Engineer: The target is a PepSY domain-containing protein from Micrococcales: MSDLAEARAAKERLAAELGDRVGVIGVGLERVPDGYCVRVNVRDEATGEQVPATVDGVEVRVAVVGTIRIEG

The starting antibody Fv is: VH: EVQLVQSGAEVKKPGSSVKVSCKASGGTFSSHPESWVRQAPGQGLEWMGGIIPNLGLVNYAQKFQGRVTITADESTSTAYMELSSLRSEDTAVYYCARLEPFHQGADIWGQGTLVTVSS VL: NFMLTQPHSVSESPGKTVTISCTRSSGSKVEYNIYWYQQRPGSAPTTVIYRDDKRPSGVPDRFSGSIDSSSNSASLTISGLKTEDEADYYCQSYDRDTLVVVFGGGTKLTVL

Predicted starting complex, target first:
Amino acid sequence: MSDLAEARAAKERLAAELGDRVGVIGVGLERVPDGYCVRVNVRDEATGEQVPATVDGVEVRVAVVGTIRIEG
Amino acid sequence: EVQLVQSGAEVKKPGSSVKVSCKASGGTFSSHPESWVRQAPGQGLEWMGGIIPNLGLVNYAQKFQGRVTITADESTSTAYMELSSLRSEDTAVYYCARLEPFHQGADIWGQGTLVTVSS
Amino acid sequence: NFMLTQPHSVSESPGKTVTISCTRSSGSKVEYNIYWYQQRPGSAPTTVIYRDDKRPSGVPDRFSGSIDSSSNSASLTISGLKTEDEADYYCQSYDRDTLVVVFGGGTKLTVL
């Protein structure tokens, strides 16, 4: 269970750790039944595999969004 | 130290197109999202679309889909916004903004480009 | 998608404190990367708060940002109001599912 303050801190740490890594589109928070998790949107599965499953005990959820559809 | 410098003001006729440039000086261009935001006289900020140059990822607001094209030239660190089929209600100041990676809010704004559409 | 609602206008006297709200419409998802922009007449916007509660270099510490998860809202607080604070203020967030930048409608601050 992660409260908002814990999840915000974890999001900031993860964003700093990811830096300017190619393939990460966004890092945010997501409300879950027992609190909050960190949500990472990535371009492809390979990038997603590089994202840790937790940061400081906070769950990290990954979604692949880059191949779905962007009007260009 | 990072700045966004936009092309100069334009006067256009209805039915024509305008292409506004936004050149970034300093910093990393290709990994930063860039957004285009317009403001009609006396109105609020209206997001038009954005691009992440190194991903080639472009997204447009539904209102502008089909009329707006956003591109980037990484070799010159310049983004472009082209709006076609201009109408008088497209008269506005057009801003480019550099967004923080991942967090997607602006840290740097361009100076704005006034586009006046009149017959 | 969600919307960000701001009051159309607020006013307060010099030296006092004002709070401008930014409320996200209903929805199951929460994005807390709220940015606040100040726009003086005739000028481009400038960022006064980033990532909910952080101040860029050069922004006075009388500007502060906060979030309230219970009301799904963010706030910009300006203490010790000065006449130079008279401007339009916009909040902004990002819908990560649709990849859309969302602005609030803007708030005109008058310092009387």

Where does it sit?

Analyst: Across a target helix bearing R8, K11, E12 and A15, and the neighbouring strands, including I25 to R31. Both the structures and each change's effect on binding are computed, not measured. Binder residues are marked HC or LC for heavy or light chain, numbered sequentially along each; unmarked residues are the target's.

Engineer: HC L57, in CDR-H2, rests against I25 and I70. True or false: with HC L57S, the binder no longer binds as well as the starting baseline.

Analyst: True, it is predicted to bind less well. Its placement is uncertain, but serine is probably too small and polar to cover those isoleucines.

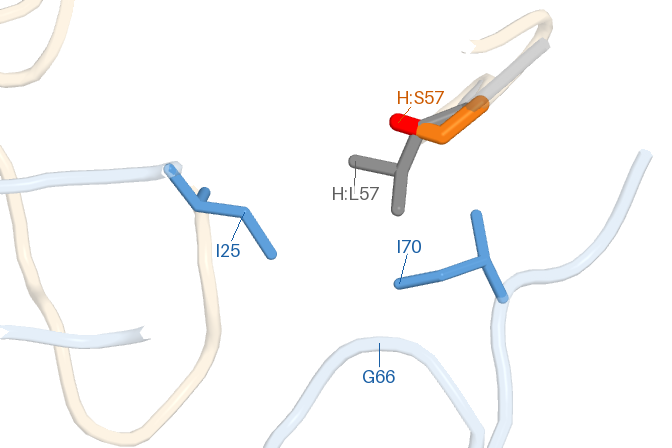
HC L57S overlaid on the baseline pose near I25 and I70, with the old side chain gray, the new orange and target residues blue. Throughout, dashed lines are the polar contacts of just the one model drawn; some don't hold up in repeat predictions, and the text doesn't count them.

Engineer: HC F102, in CDR-H3, touches A15, L18, G19, V24, G26 and V27, and pairs backbones with V27. LC D97 has no steady partner. How do HC F102D and LC D97Q together affect the bound state?

Analyst: The modelled complex is destabilised, with no reliable pose. Putting a charge in a hydrophobic patch is the likelier cause, though neither replacement is isolated.

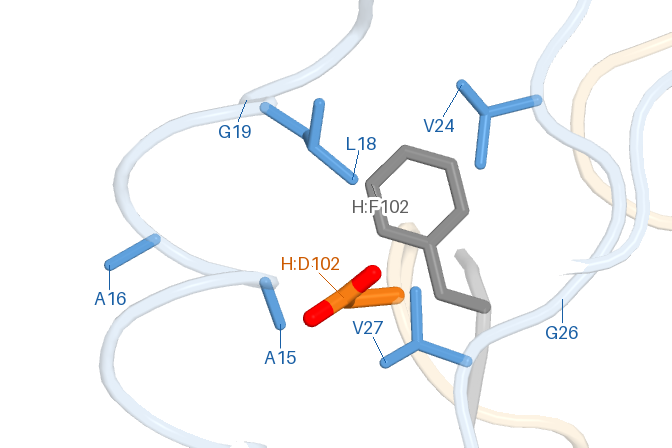
HC F102D overlaid on the baseline pose near A15, L18, V24 and V27.

Engineer: LC K54, in CDR-L2, lies near the similarly charged R8. Would LC K54R be a step backward?

Analyst: No, the prediction is more like standing still, so the baseline stays. Arginine forms a salt bridge with E12, perhaps offset by HC L57 losing I70 and HC Y60 losing E71.

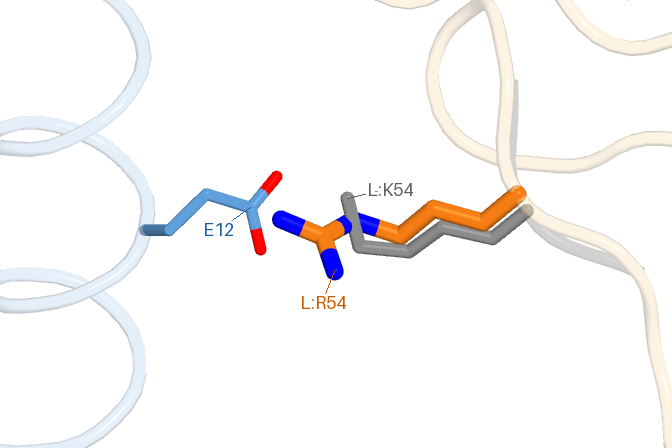
LC K54R beside E12.

Engineer: HC H103 grazes K11, E12, A15 and V27, while LC N33, in CDR-L1, hydrogen-bonds to K11. Which way do HC H103F and LC N33D shift affinity?

Analyst: Sharply upward in the prediction, and both enter the baseline. Phenylalanine packs against K11 and A15, while aspartate touches K11 and forms a salt bridge with it, despite nearby E12. The I70 and E71 contacts disappear. Packing and charge pairing may both help, but their shares are unknown.

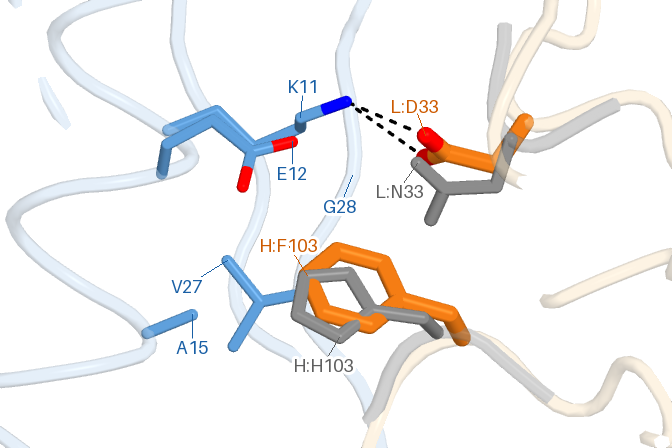
HC H103F and LC N33D with K11, E12 and A15.

Engineer: LC R51 lies against E12 in a salt bridge. How would binding shift with LC R51H?

Analyst: It is predicted to weaken greatly, and no clear pose emerges. Histidine, shorter and mostly neutral, probably cannot maintain that bridge.

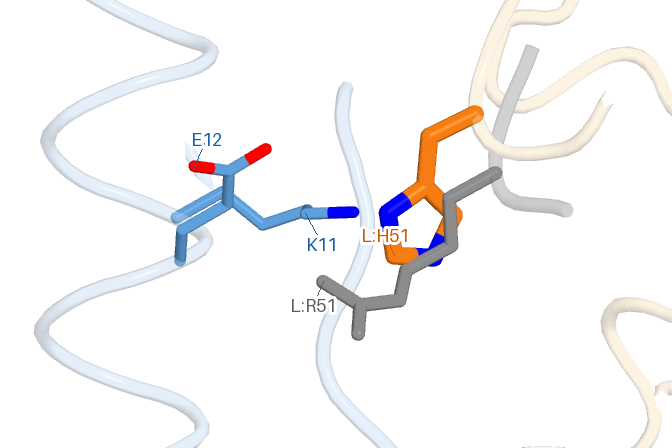
LC R51H near K11 and E12.

Engineer: HC F103 now covers K11 and A15. Does HC F103Q give better affinity than the baseline?

Analyst: No, far poorer predicted affinity. Glutamine finds no lasting partner and the binder shifts. HC F102 gains I25, but HC L55 loses V22, HC Q104 its hydrogen bond to I25, and LC Y32 its contact with L4. The ring seems to brace the wider interface.

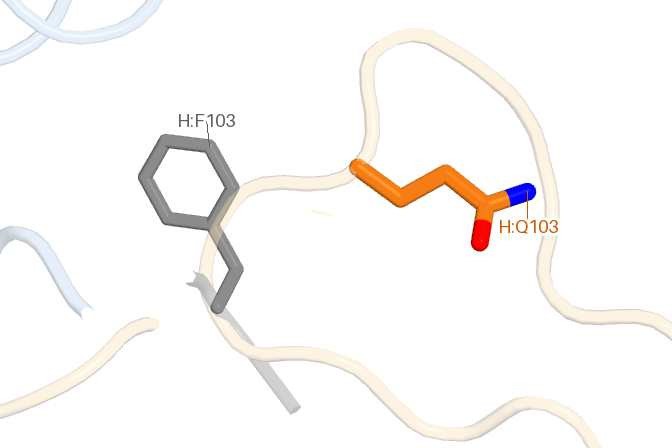
HC F103Q, with the old binder overlaid on the new pose.

Engineer: LC R96, in CDR-L3, presses against the like-charged R39, and its backbone hydrogen-bonds to N41. True or false: LC R96T weakens binding.

Analyst: False; predicted binding is about equal, and the baseline stays. Threonine keeps the backbone bond and packs against N41. LC K29 pairs backbones with R31 and LC V30 reaches E30 and R39, while LC Y32 loses L4 and L29. These changes may cancel.

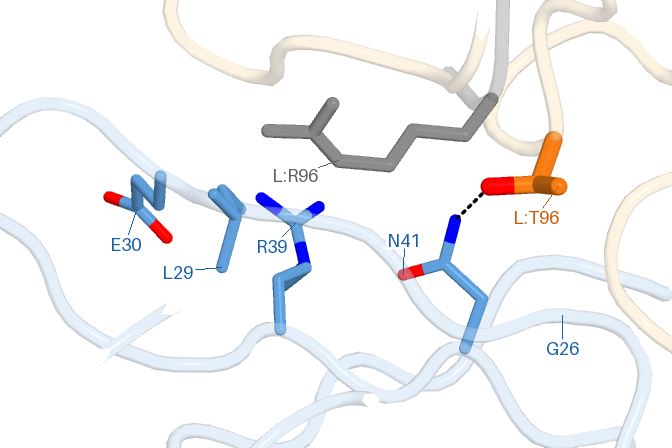
LC R96T near E30, R39 and N41.

Engineer: LC D52 sits against R8 in a salt bridge. What does LC D52Y do to the bound state?

Analyst: The computed complex is strongly destabilised, its geometry unresolved. Tyrosine removes the negative charge facing R8 and may also crowd it.

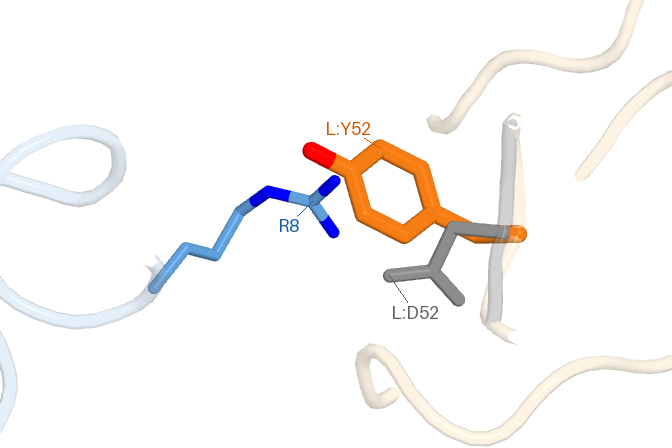
LC D52Y overlaid on the baseline pose beside R8.

Engineer: LC D33 touches K11 and pairs with its charge, close to E12. Would LC D33Y be a setback?

Analyst: Yes, predicted binding worsens greatly. There is no dependable pose, but a bulky neutral ring is probably a poor substitute for a compact partner to lysine.

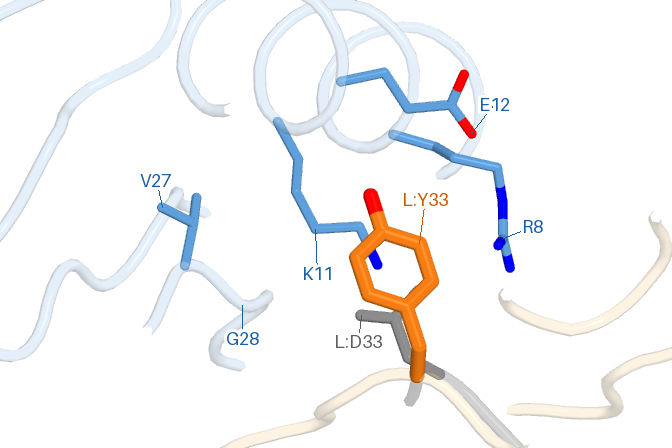
LC D33Y near R8, K11 and E12.

Engineer: Back to HC F103, against K11 and A15. Predict the direction of affinity with HC F103R.

Analyst: A steep drop is expected, and the binder cannot be placed with confidence. Arginine would bring positive charge beside K11, where phenylalanine probably suits the lysine's hydrocarbon stem and the alanine's methyl group.

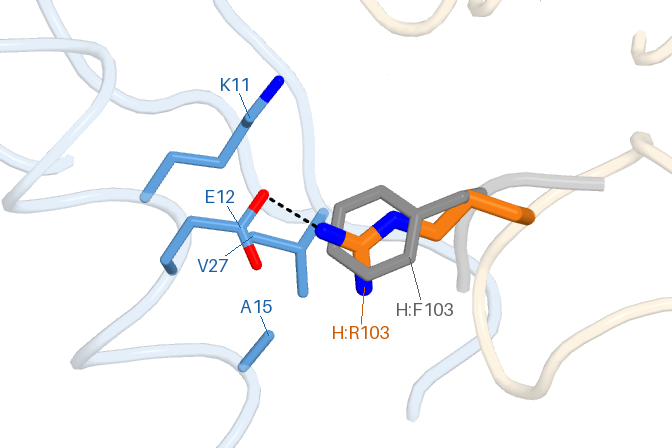
HC F103R near K11, E12 and A15.

Engineer: In this baseline, LC D97 forms a salt bridge with R39. How would binding respond to LC D97Y?

Analyst: It is predicted to weaken. Tyrosine makes no stable contact, and LC Y32 loses L29. The missing charge pair is the likely cost.

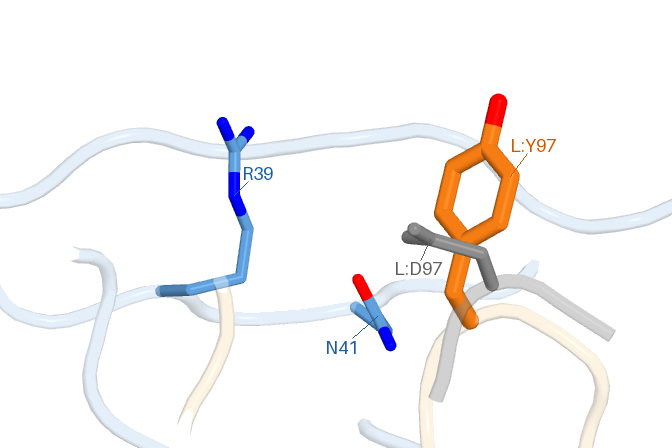
LC D97Y near R39 and N41.

Engineer: HC F102 occupies the patch around A15, L18 and V24, and LC Y32 touches L4, L29 and Y36. Do HC F102N and LC Y32L improve on the baseline?

Analyst: No, computed affinity is poorer. Asparagine retains G26 and V27, including the backbone pairing, and hydrogen-bonds to the G19 backbone, but gives up A15, L18 and V24. Leucine has no consistent contact. Lost packing at either position could be responsible.

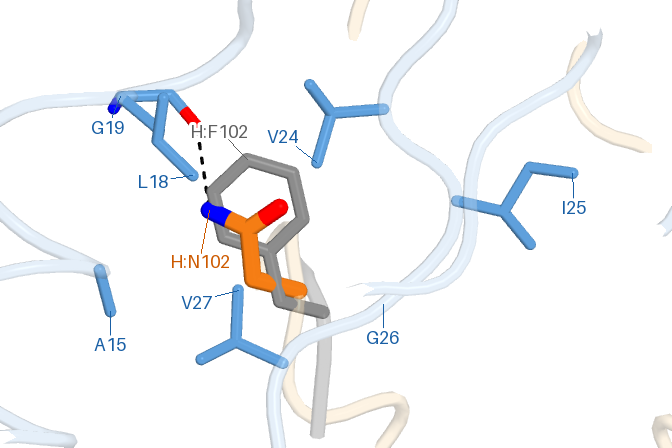
HC F102N among A15, L18, G19 and V27.

Engineer: LC D33 bridges to K11, and LC L99 only brushes I25 and V65. True or false: with LC D33E and LC L99V, binding falls below the baseline.

Analyst: True, as modelled. Glutamate keeps the bridge, valine and HC L57 reach I68, and LC R96 packs against N41. However, HC F102 loses L18, and LC Y32 loses L4 and L29. The longer acid may nudge the interface out of position, though valine could also be responsible.

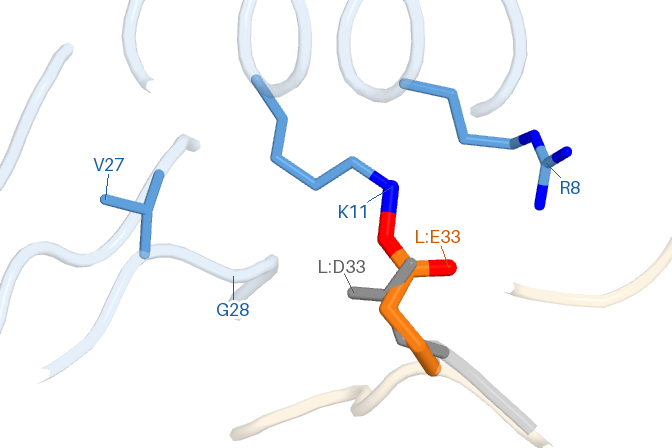
LC D33E near R8 and K11.

Engineer: With HC F103 against K11 and A15, and LC L99 skimming I25 and V65, how would you characterise HC F103N plus LC L99W?

Analyst: The predicted bound state is greatly destabilised. Tryptophan settles against I25, but asparagine merely grazes V27, and HC Q104 loses its bond to I25. The resemblance to HC F103Q points to the missing phenylalanine, without ruling out a cost from tryptophan.

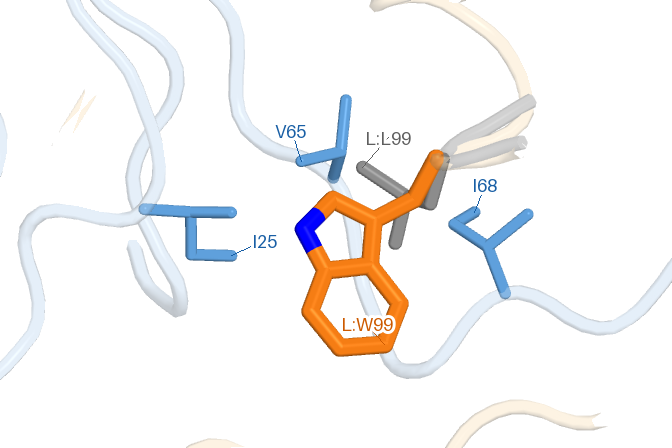
LC L99W near I25, V65 and I68.

Engineer: HC Q104 hydrogen-bonds to the I25 backbone. Would HC Q104H be a step backward?

Analyst: No, a large predicted step forward, and it joins the baseline. Histidine keeps that bond, and LC R96 adds packing against N41. The contacts hardly explain so large a gain; perhaps the stiffer side chain holds its donor in place better.

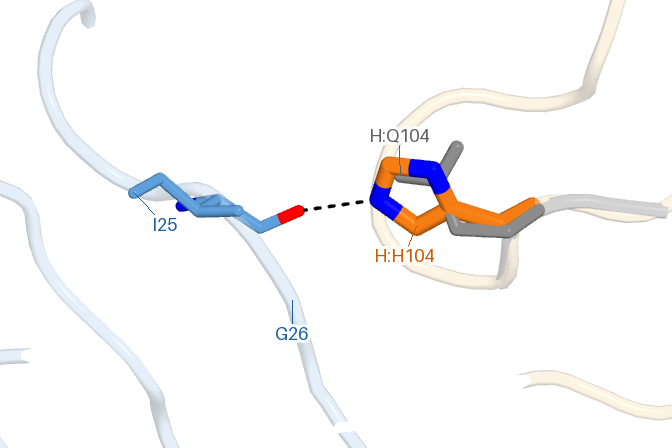
HC Q104H beside I25 and G26.

Engineer: Here LC R96 touches R39 and N41, bridges to E30 and hydrogen-bonds to the L29 backbone, while its own backbone bonds to N41. Which way does LC R96G move affinity?

Analyst: Upward in the prediction, making this the baseline. Glycine keeps only the N41 backbone bond. LC V30 gains G28 and R39, and HC L55 gains G23, while packing of HC F102 on G26 and LC D33 on K11 lapses. Relief of repulsion from R39 seems insufficient, since threonine offers that too. Glycine's small size or flexibility may let the loops settle.

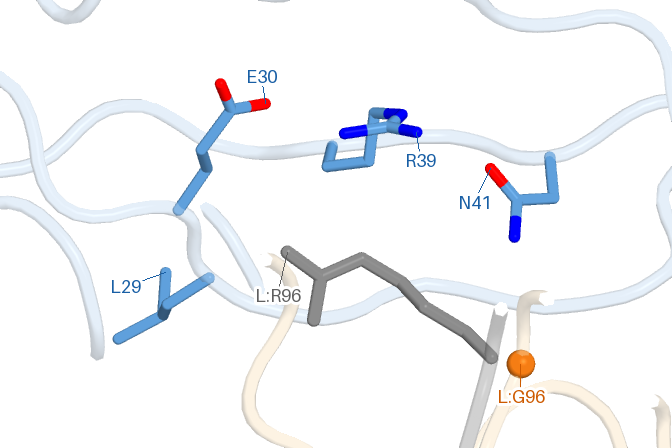
LC R96G near L29, E30, R39 and N41.

Engineer: LC V30 now rests on G28 and R39. How would binding shift with LC V30L?

Analyst: No real shift is predicted, so valine stays. Leucine touches the same residues. HC F102 regains G26 and LC K29 pairs backbones with R31, while HC L55 loses V22. Either aliphatic side chain apparently fits.

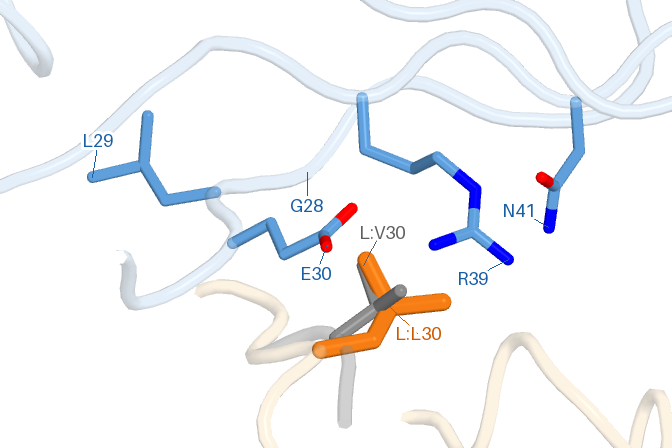
LC V30L near G28 and R39.

Engineer: LC Y32 now lies along G26, V27 and G28, hydrogen-bonding to the V27 backbone. Does LC Y32K give better affinity?

Analyst: No, much poorer modelled affinity, without a trustworthy pose. Glycines leave the strand's surface open to a flat ring, which flexible, charged lysine probably cannot replace.

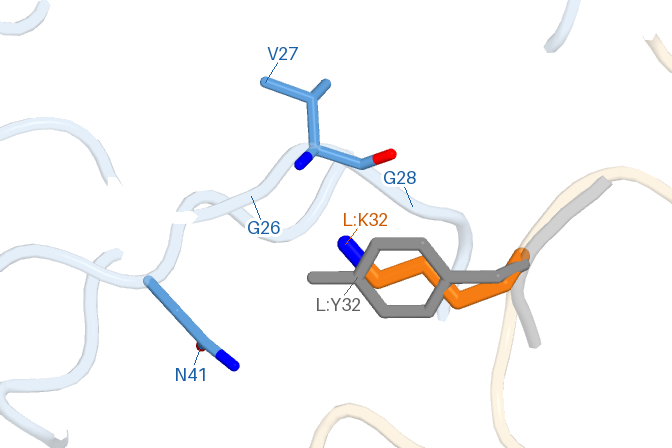
LC Y32K overlaid on the baseline pose near G26, V27 and G28.

Engineer: Which design comes out best overall?

Analyst: The one carrying HC H103F, HC Q104H, LC N33D and LC R96G. Its interface is confidently modelled, and it is predicted to bind far better than the start: VH: EVQLVQSGAEVKKPGSSVKVSCKASGGTFSSHPESWVRQAPGQGLEWMGGIIPNLGLVNYAQKFQGRVTITADESTSTAYMELSSLRSEDTAVYYCARLEPFFHGADIWGQGTLVTVSS VL: NFMLTQPHSVSESPGKTVTISCTRSSGSKVEYDIYWYQQRPGSAPTTVIYRDDKRPSGVPDRFSGSIDSSSNSASLTISGLKTEDEADYYCQSYDGDTLVVVFGGGTKLTVL

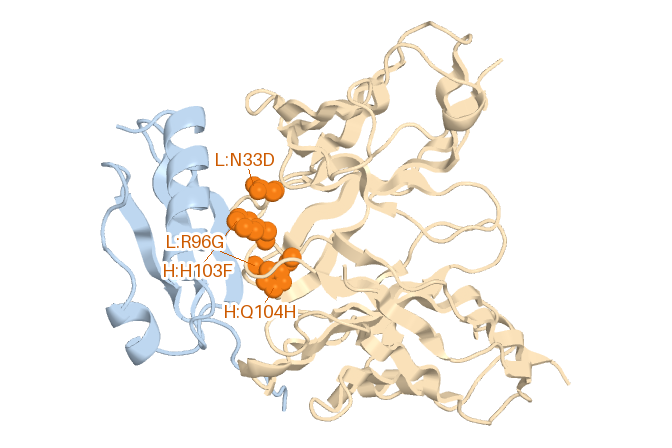
The whole final complex, target pale blue and binder pale orange, with side chains that differ from the start as orange spheres.

Engineer: What does this target want from a binder?

Analyst: The predictions favor rings at the centre: HC F102 in the hydrophobic patch between helix and strand, HC F103 against K11 and A15, LC Y32 over G26 to G28, and HC H104 bonding to the I25 backbone. Nearby, HC L57 supplies nonpolar cover for I25.

Around that core they favor complementary charges: LC D33 for K11, LC R51 for E12, LC D52 for R8 and LC D97 for R39. Glycine is preferred at LC 96, while LC 30 accepts valine or leucine, and LC 54 lysine or arginine.

They argue against swapping the central phenylalanines or tyrosine for flexible polar or charged side chains, and against trading salt bridges for neutral rings.